Researcher: This site on mRNA interferase mixes hydrophobic side chains with exposed backbone and charged groups. A binder has to cover the greasy parts while compensating any polar groups it takes out of water.

The target sequence is: MVKIAGRVPERGDIIQVQLNPRTGSEQAGYRPAVVISPAAYNQISKLVLICPITNRQKGWPFEVELPTSMKTSGVVLVDQIRTIDCDARKADFVEKAPLEWVDEVLARLEPLVK

The starting minibinder, 65 residues long, is: DIERRFTLVMARVMLYAEKDEEKFEEILEKMAEVFEEMVKNGEIEITEEQLERLIEIKDEFLENQ

Computed backbone of the complex, before any changes:
Amino acid sequence: MVKIAGRVPERGDIIQVQLNPRTGSEQAGYRPAVVISPAAYNQISKLVLICPITNRQKGWPFEVELPTSMKTSGVVLVDQIRTIDCDARKADFVEKAPLEWVDEVLARLEPLVK
Amino acid sequence: DIERRFTLVMARVMLYAEKDEEKFEEILEKMAEVFEEMVKNGEIEITEEQLERLIEIKDEFLENQ
Repeated sequence: MVKIAGRVPERGDIIQVQLNPRTGSEQAGYRPAVVISPAAYNQISKLVLICPITNRQKGWPFEVELPTSMKTSGVVLVDQIRTIDCDARKADFVEKAPLEWVDEVLARLEPLVK
Repeated sequence: DIERRFTLVMARVMLYAEKDEEKFEEILEKMAEVFEEMVKNGEIEITEEQLERLIEIKDEFLENQ
């Protein structure tokens, strides 16, 4: 069972997670990300779908800004979606994002996956 | 770039399960084919437990029809 700070990851969770680089340009290190997969998938699969968050935005269409009301700042990099095993990685829960904003992230993701 | 292909299939399954039960079943079948090829070729490390979990996701979806 996948848990972060004693809870199962849920869609909209902002987490801090250790990411290893797969290419030289991908987001790496201990950094924020948004969970987009629902808790049922996370519990059953033990895998979580996340999009990393960065403050180094370029204004591209796959960048989605976080709401200004949140503690976490920056943009979500929807095109850098990854599957992670949270049991194998250092991960911490930060806060929960509004689900209506997560719907915008999902809408930006849809063209990438058809 | 096999892990990215797996990730995009997983994301597609997630999105289609929320919209259309028939497409969810189709995508699960395609995911199983891609997943088996990736494991067979050693292109991604997936534990036997994780494989069983993916099969359980499919079975639960079908049961809730």

How do they meet?

Modeller: Every structure and outcome here is computed, and none has been confirmed by experiment. The binder's first helix lies across the site, with Phe6, Ala11, Met14 and Leu15 supplying hydrophobic contacts and Arg4 and Thr7 hydrogen bonding to target backbone. I mark target residues as such; all others belong to the binder. Each trial is compared with the baseline, the best design so far.

Researcher: Do D1S, E25V and E43D strengthen the binder's hold?

Modeller: Yes, predicted binding strengthens greatly, and this becomes the baseline. None of these positions touches the target consistently, before or after. The binder shifts, however: Arg4 gains a hydrogen bond to the backbone of target Ile81, Phe24 meets target Pro38, and Lys19 loses its salt bridge to target Glu110. The new placement may explain the gain, but no single replacement can be credited.

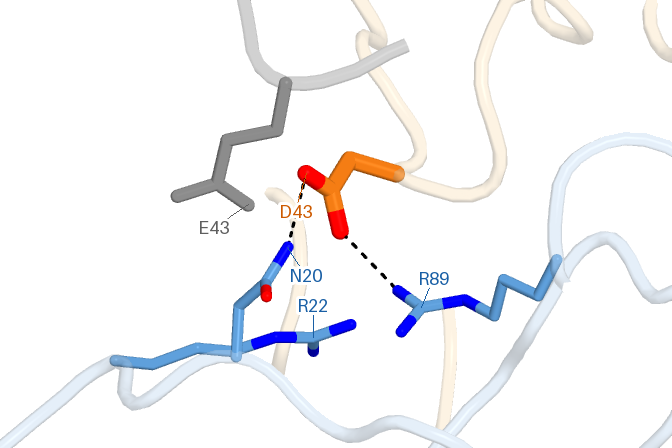
E43D near target Asn20, Arg22 and Arg89, with the old binder laid onto the new pose, the old side chain gray, the new orange and target residues blue. Each close-up shows one of several predicted models, with close polar atoms joined by dashes; the text follows the consensus of the predictions, so the two can differ.

Researcher: Does it bind better with E3R and R12L?

Modeller: No, it is predicted to bind far worse, so the baseline stays. In the first helix, Glu3 only grazes target Arg22, and Arg12 grazes target Val113 and Lys114. The variant cannot be placed reliably, so repulsion between Arg3 and target Arg22 is only a guess.

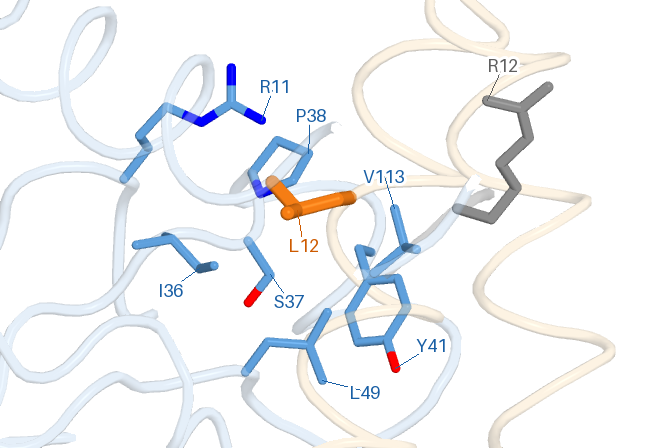
R12L, with the variant laid onto the earlier pose, among target residues including Pro38, Leu49 and Val113.

Researcher: Can E3N and A11V be regarded as beneficial?

Modeller: Yes, the predicted effect is beneficial, and both carry forward. Asn3 gives up the faint contact with target Arg22. Where Ala11 reaches only target Val113, Val11 also meets target Leu49, Ile81 and Leu109. Better filling of this hydrophobic hollow is a plausible cause, although the replacements are not separated.

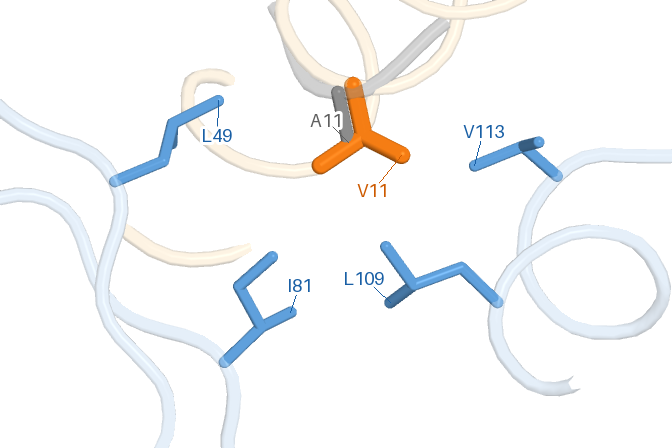
A11V with target Leu49, Ile81, Leu109 and Val113.

Researcher: Consider E33P and E52Q. Do they raise, lower or preserve binding?

Modeller: They raise predicted binding and join the baseline. These positions, in the second and third helices, have no stable target contact in either form. The contacts do not explain the gain.

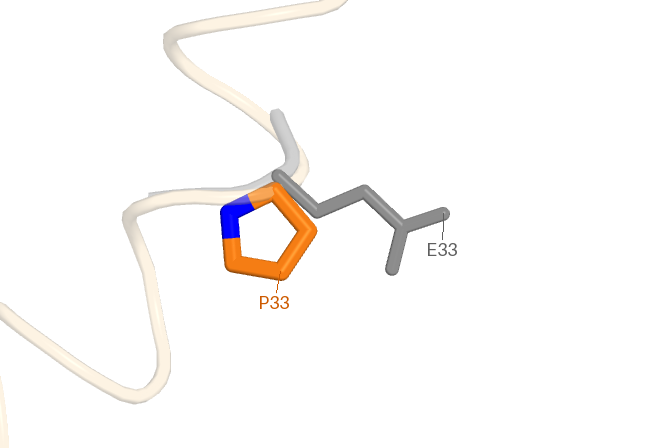
E33P, with no target residue close enough to draw.

Researcher: Do L8F and F35Y strengthen the hold?

Modeller: No, modelled binding weakens, and neither is kept. Leu8 in the first helix rests on target Val113, and Phe8 adds target Ile81 and Leu112. Position 35 touches target Ser45 either way. Arg4 loses its bond to target Ile81, so the ring at position 8 may crowd its surroundings.

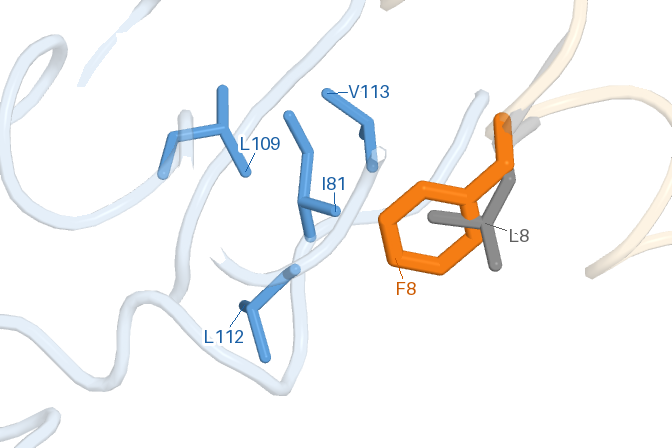
L8F with target Ile81, Leu109, Leu112 and Val113.

Researcher: Is binding better with E45G, I46V and K58I?

Modeller: No, it is predicted to be about the same, and the baseline stands. The two loop positions and position 58 in the third helix make no lasting target contact before or after.

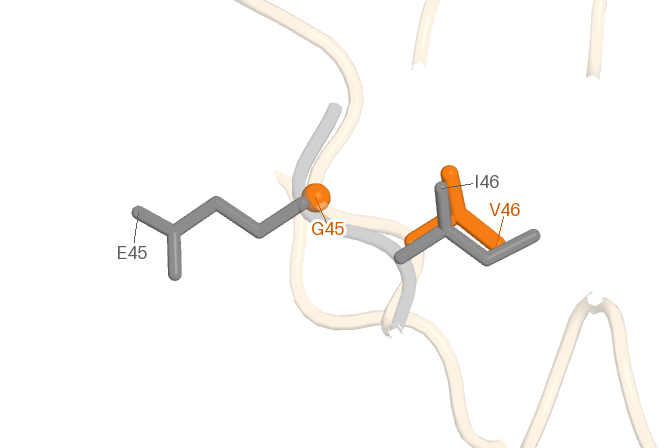
E45G and I46V, with no target residue within drawing range.

Researcher: Are L8F, L28F and D43E beneficial?

Modeller: No, they are predicted to be highly detrimental and are dropped. In the current baseline, Asp43 in the loop forms a salt bridge with target Arg89, which Glu43 lacks. Leu28 in the second helix contacts target Tyr41 and Ile44, while Phe28 keeps only the tyrosine. Phe8 again reaches target Ile81 as Arg4 loses its bond there, and the binder shifts. Any of the three could contribute.

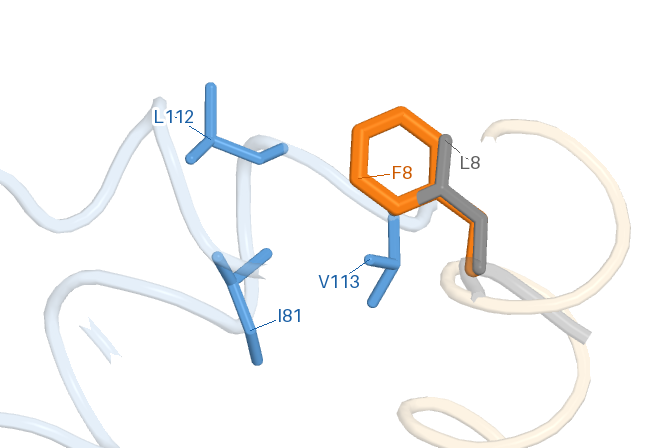
L8F with target Ile81, Leu112 and Val113.

Researcher: Consider L8M, A17F, F24L and E45G. What happens to binding?

Modeller: Predicted binding rises, and all four enter the baseline. Met8 keeps target Val113 and adds target Leu112, perhaps because a flexible chain fits more easily than a ring. Leu24 only brushes target Pro38, whereas Phe24 lies against target Pro38 and Tyr41. Positions 17 and 45 have no regular partner, and Glu21 gains target Ala40. The credit belongs to the set.

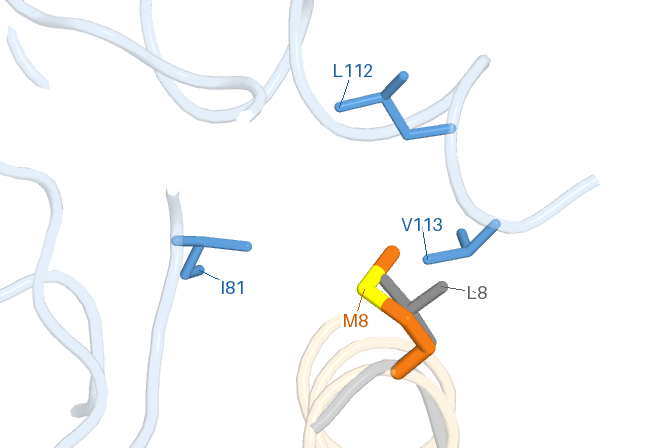
L8M with target Ile81, Leu112 and Val113.

Researcher: Do E21P, V25K, P33E and D43E tighten the hold?

Modeller: No, computed binding is much weaker, so the baseline stays. In the second helix, positions 21 and 25 lose target Ala40 and Ile44 respectively, while 33 still has no partner. Glu43 loses the links Asp43 makes to target Asn20 and Arg89. Its charge is unchanged, suggesting that length matters there.

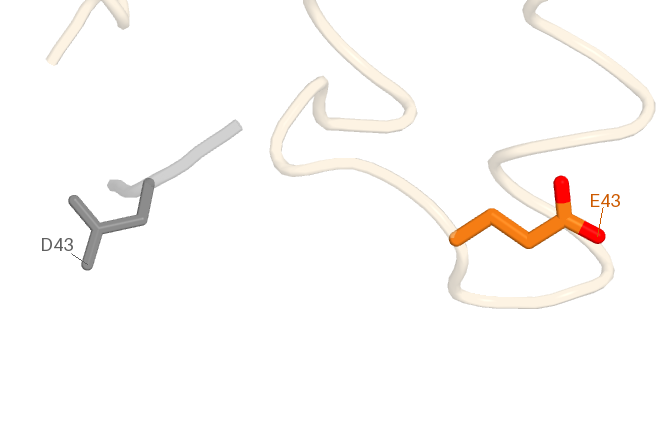
D43E, with the old binder laid onto the new pose and no target residue near enough to draw.

Researcher: Does it bind better with K40R and I44E?

Modeller: No, the prediction is about the same, and neither is adopted. Arg40 loses the contacts of Lys40 with target Leu47 and Asp85, and Glu44 loses that of Ile44 with target Thr83. These loop contacts appear dispensable.

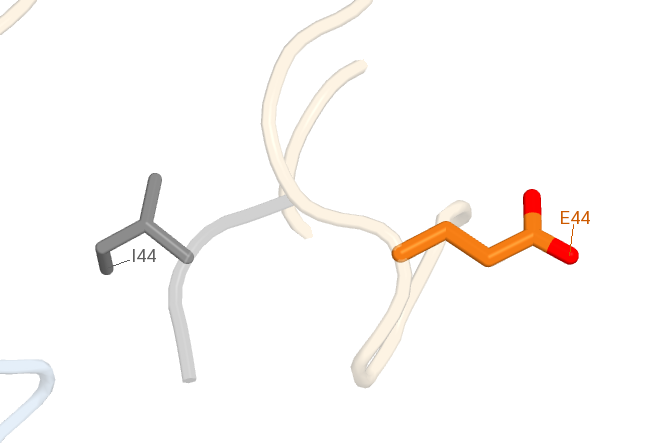
I44E, with the old binder superimposed on the new pose and no target residue in range.

Researcher: Can M10L and I44T be considered beneficial?

Modeller: No, their predicted effect is detrimental, and they are discarded. Met10 in the first helix sits against target Tyr41, which Leu10 only skims. Thr44 keeps target Thr83, adds target Ile84 and Asp85, and hydrogen bonds to target Arg22. Since position 44 seems tolerant, suspicion falls on losing Met10, without proof.

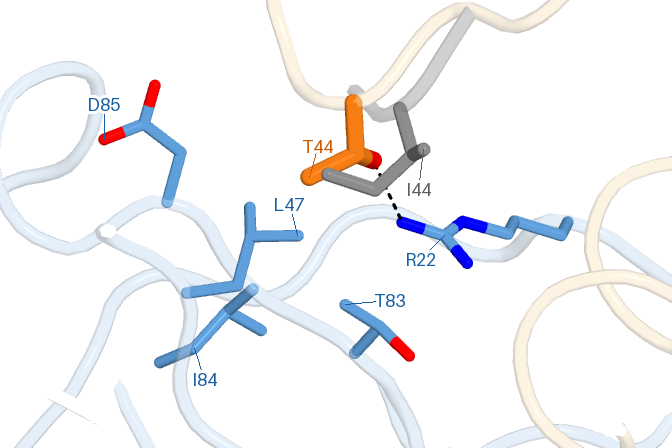
I44T with target Arg22, Leu47, Thr83, Ile84 and Asp85.

Researcher: Consider E18W and E21M. Do they raise, lower or preserve binding?

Modeller: They lower modelled binding, leaving the baseline unchanged. Glu18, in a loop, forms a salt bridge with target Arg11 despite the nearby negative charge of target Asp103. Trp18 instead leans on target Arg11 and Leu106, and position 21 trades target Ala40 for target Pro38. The new packing may not repay the lost charge pair.

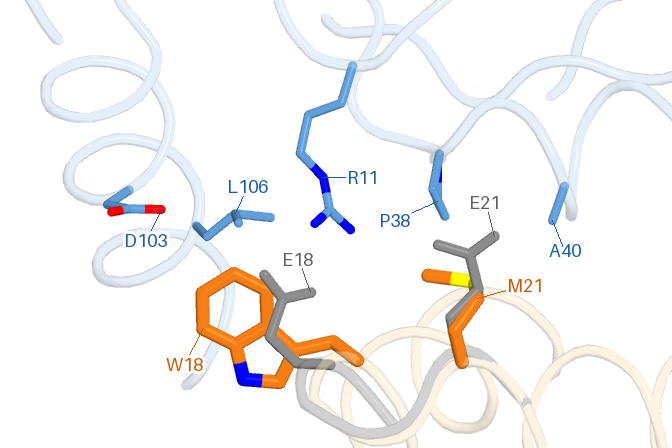
E18W and E21M with target Arg11, Pro38, Ala40, Asp103 and Leu106.

Researcher: Do S1D, N3E, P33E and K40E strengthen the hold?

Modeller: No, predicted binding stays roughly level, and the baseline remains. Asp1 and Glu3 both gain salt bridges to target Arg22, position 40 loses target Leu47 and Asp85, and 33 remains without a partner. The changes may cancel, or these contacts may be worth little.

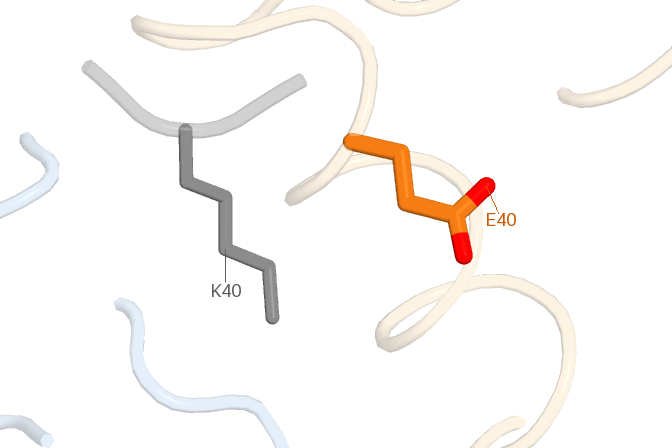
K40E, with the old binder laid onto the new pose and no target residue in range.

Researcher: Is binding better with M8S and M10I?

Modeller: No, it is predicted to be far worse, and neither is kept. Small, polar Ser8 retains target Val113 but loses target Leu112. Ile10 keeps target Tyr41 and adds target Leu49. Arg4, Phe6 and Thr7 each lose contacts, suggesting that the first helix seats less well.

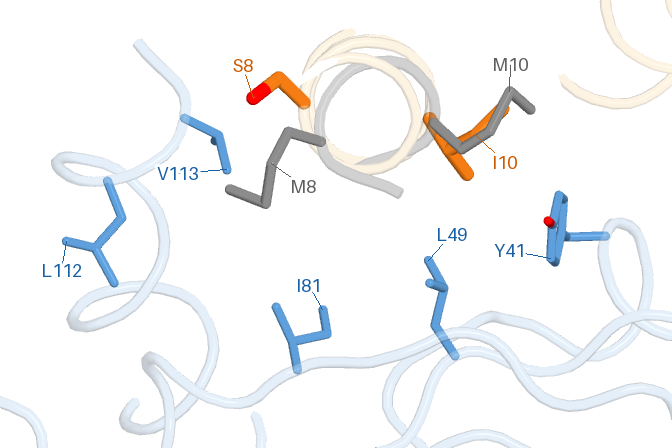
M8S and M10I with target Tyr41, Leu49, Ile81, Leu112 and Val113.

Researcher: Are R4E, E18K and L28I beneficial for engagement?

Modeller: No, they are detrimental in the prediction and are dropped. Glu4 loses the arginine's bonds to the backbone of target Asp79 and Ile81 and approaches the like charge of target Glu26. Lys18 pairs with target Glu110 instead of target Arg11. Ile28 keeps the leucine's partners, so the charge reversals seem the likelier cause.

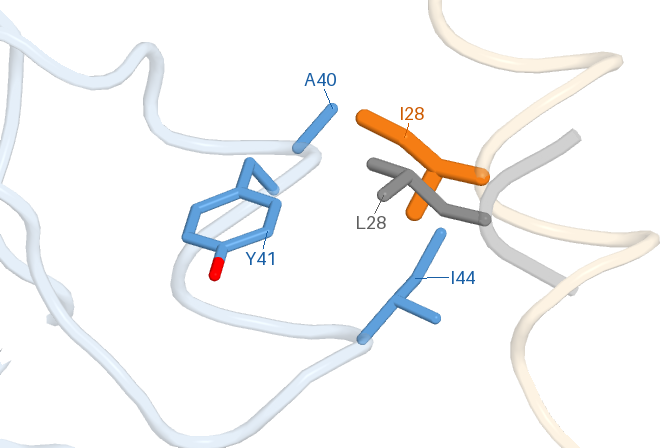
L28I with target Ala40, Tyr41 and Ile44.

Researcher: Consider T7H and N41L. Which way does binding go?

Modeller: Predicted binding falls, so the baseline holds. Thr7 hydrogen bonds to both backbone and side chain of target Thr83. His7 keeps only the backbone bond and loses packing with target Ile81, perhaps because its ring is too bulky. Loop position 41 grazes target Ala88 either way.

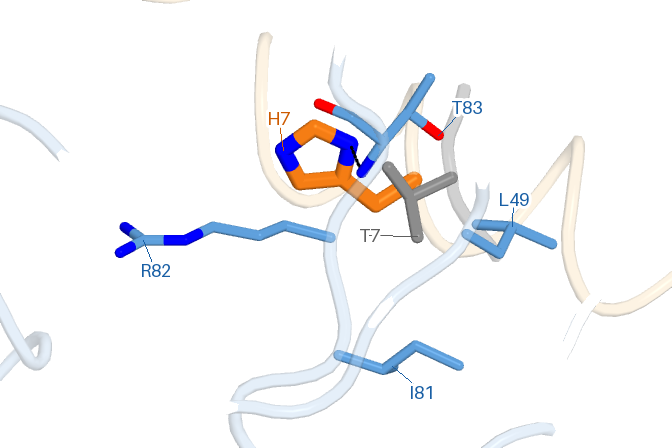
T7H with target Leu49, Ile81, Arg82 and Thr83.

Researcher: Do L28F, F35T, D43N and I44S strengthen the hold?

Modeller: No, computed binding weakens greatly, and none is kept. Phe28 again loses target Ile44, while Thr35 still meets target Ser45. Neutral Asn43 loses target Asn20 and Arg89, and Ser44 leaves target Thr83. The binder shifts and Thr7 loses its backbone bond, so the damage may have several sources.

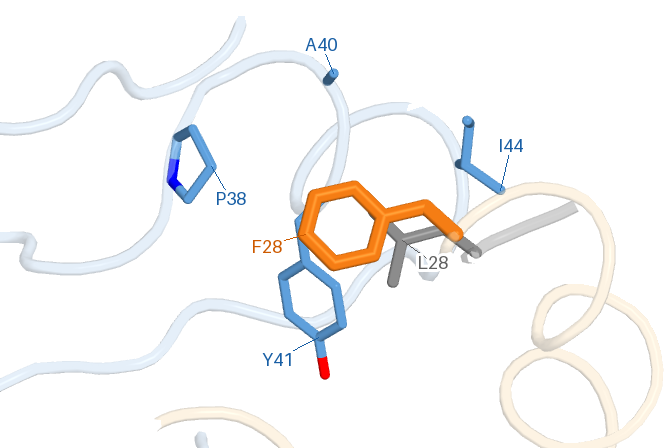
L28F with target Pro38, Ala40, Tyr41 and Ile44.

Researcher: Which design is best overall?

Modeller: The one carrying D1S, E3N, L8M, A11V, A17F, F24L, E25V, E33P, E43D, E45G and E52Q. It is predicted to bind far better than the start, with a confidently modelled interface.

Its sequence is: SINRRFTMVMVRVMLYFEKDEEKLVEILEKMAPVFEEMVKNGDIGITEEQLQRLIEIKDEFLENQ

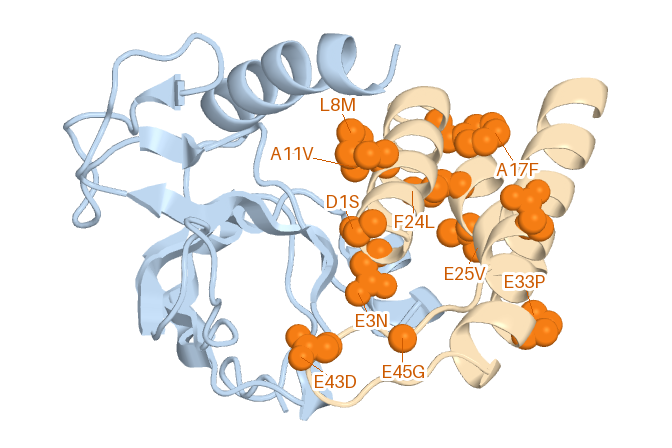
The final complex, with the target pale blue, the binder pale orange and side chains that differ from the start as orange spheres.

Researcher: What does this target want from a binder?

Modeller: The predictions favor a first helix that combines polar anchors with fitted hydrophobic residues. Arg4 donates hydrogen bonds to target backbone, and compact Thr7 pairs with target Thr83. Val11 fills the hollow by target Leu49 and Ile81, surrounded by flexible Met8 and Met10 and by Phe6, Met14 and Leu15, three positions that no trial varies.

Beyond that helix, they favor aliphatic Val25 and Leu28 against target Ile44, acidic Glu18 facing target Arg11, and short, acidic Asp43 facing target Arg89.

Because the replacements come in groups, advice on single positions is inference. The predictions disfavor designs with phenylalanine at 8 or 28, serine at 8, histidine at 7, branched residues at 10, reversed charge at 4, or loss of Glu18 or Asp43. They also give little reason to add contacts at the expense of the first helix's hydrogen bonds.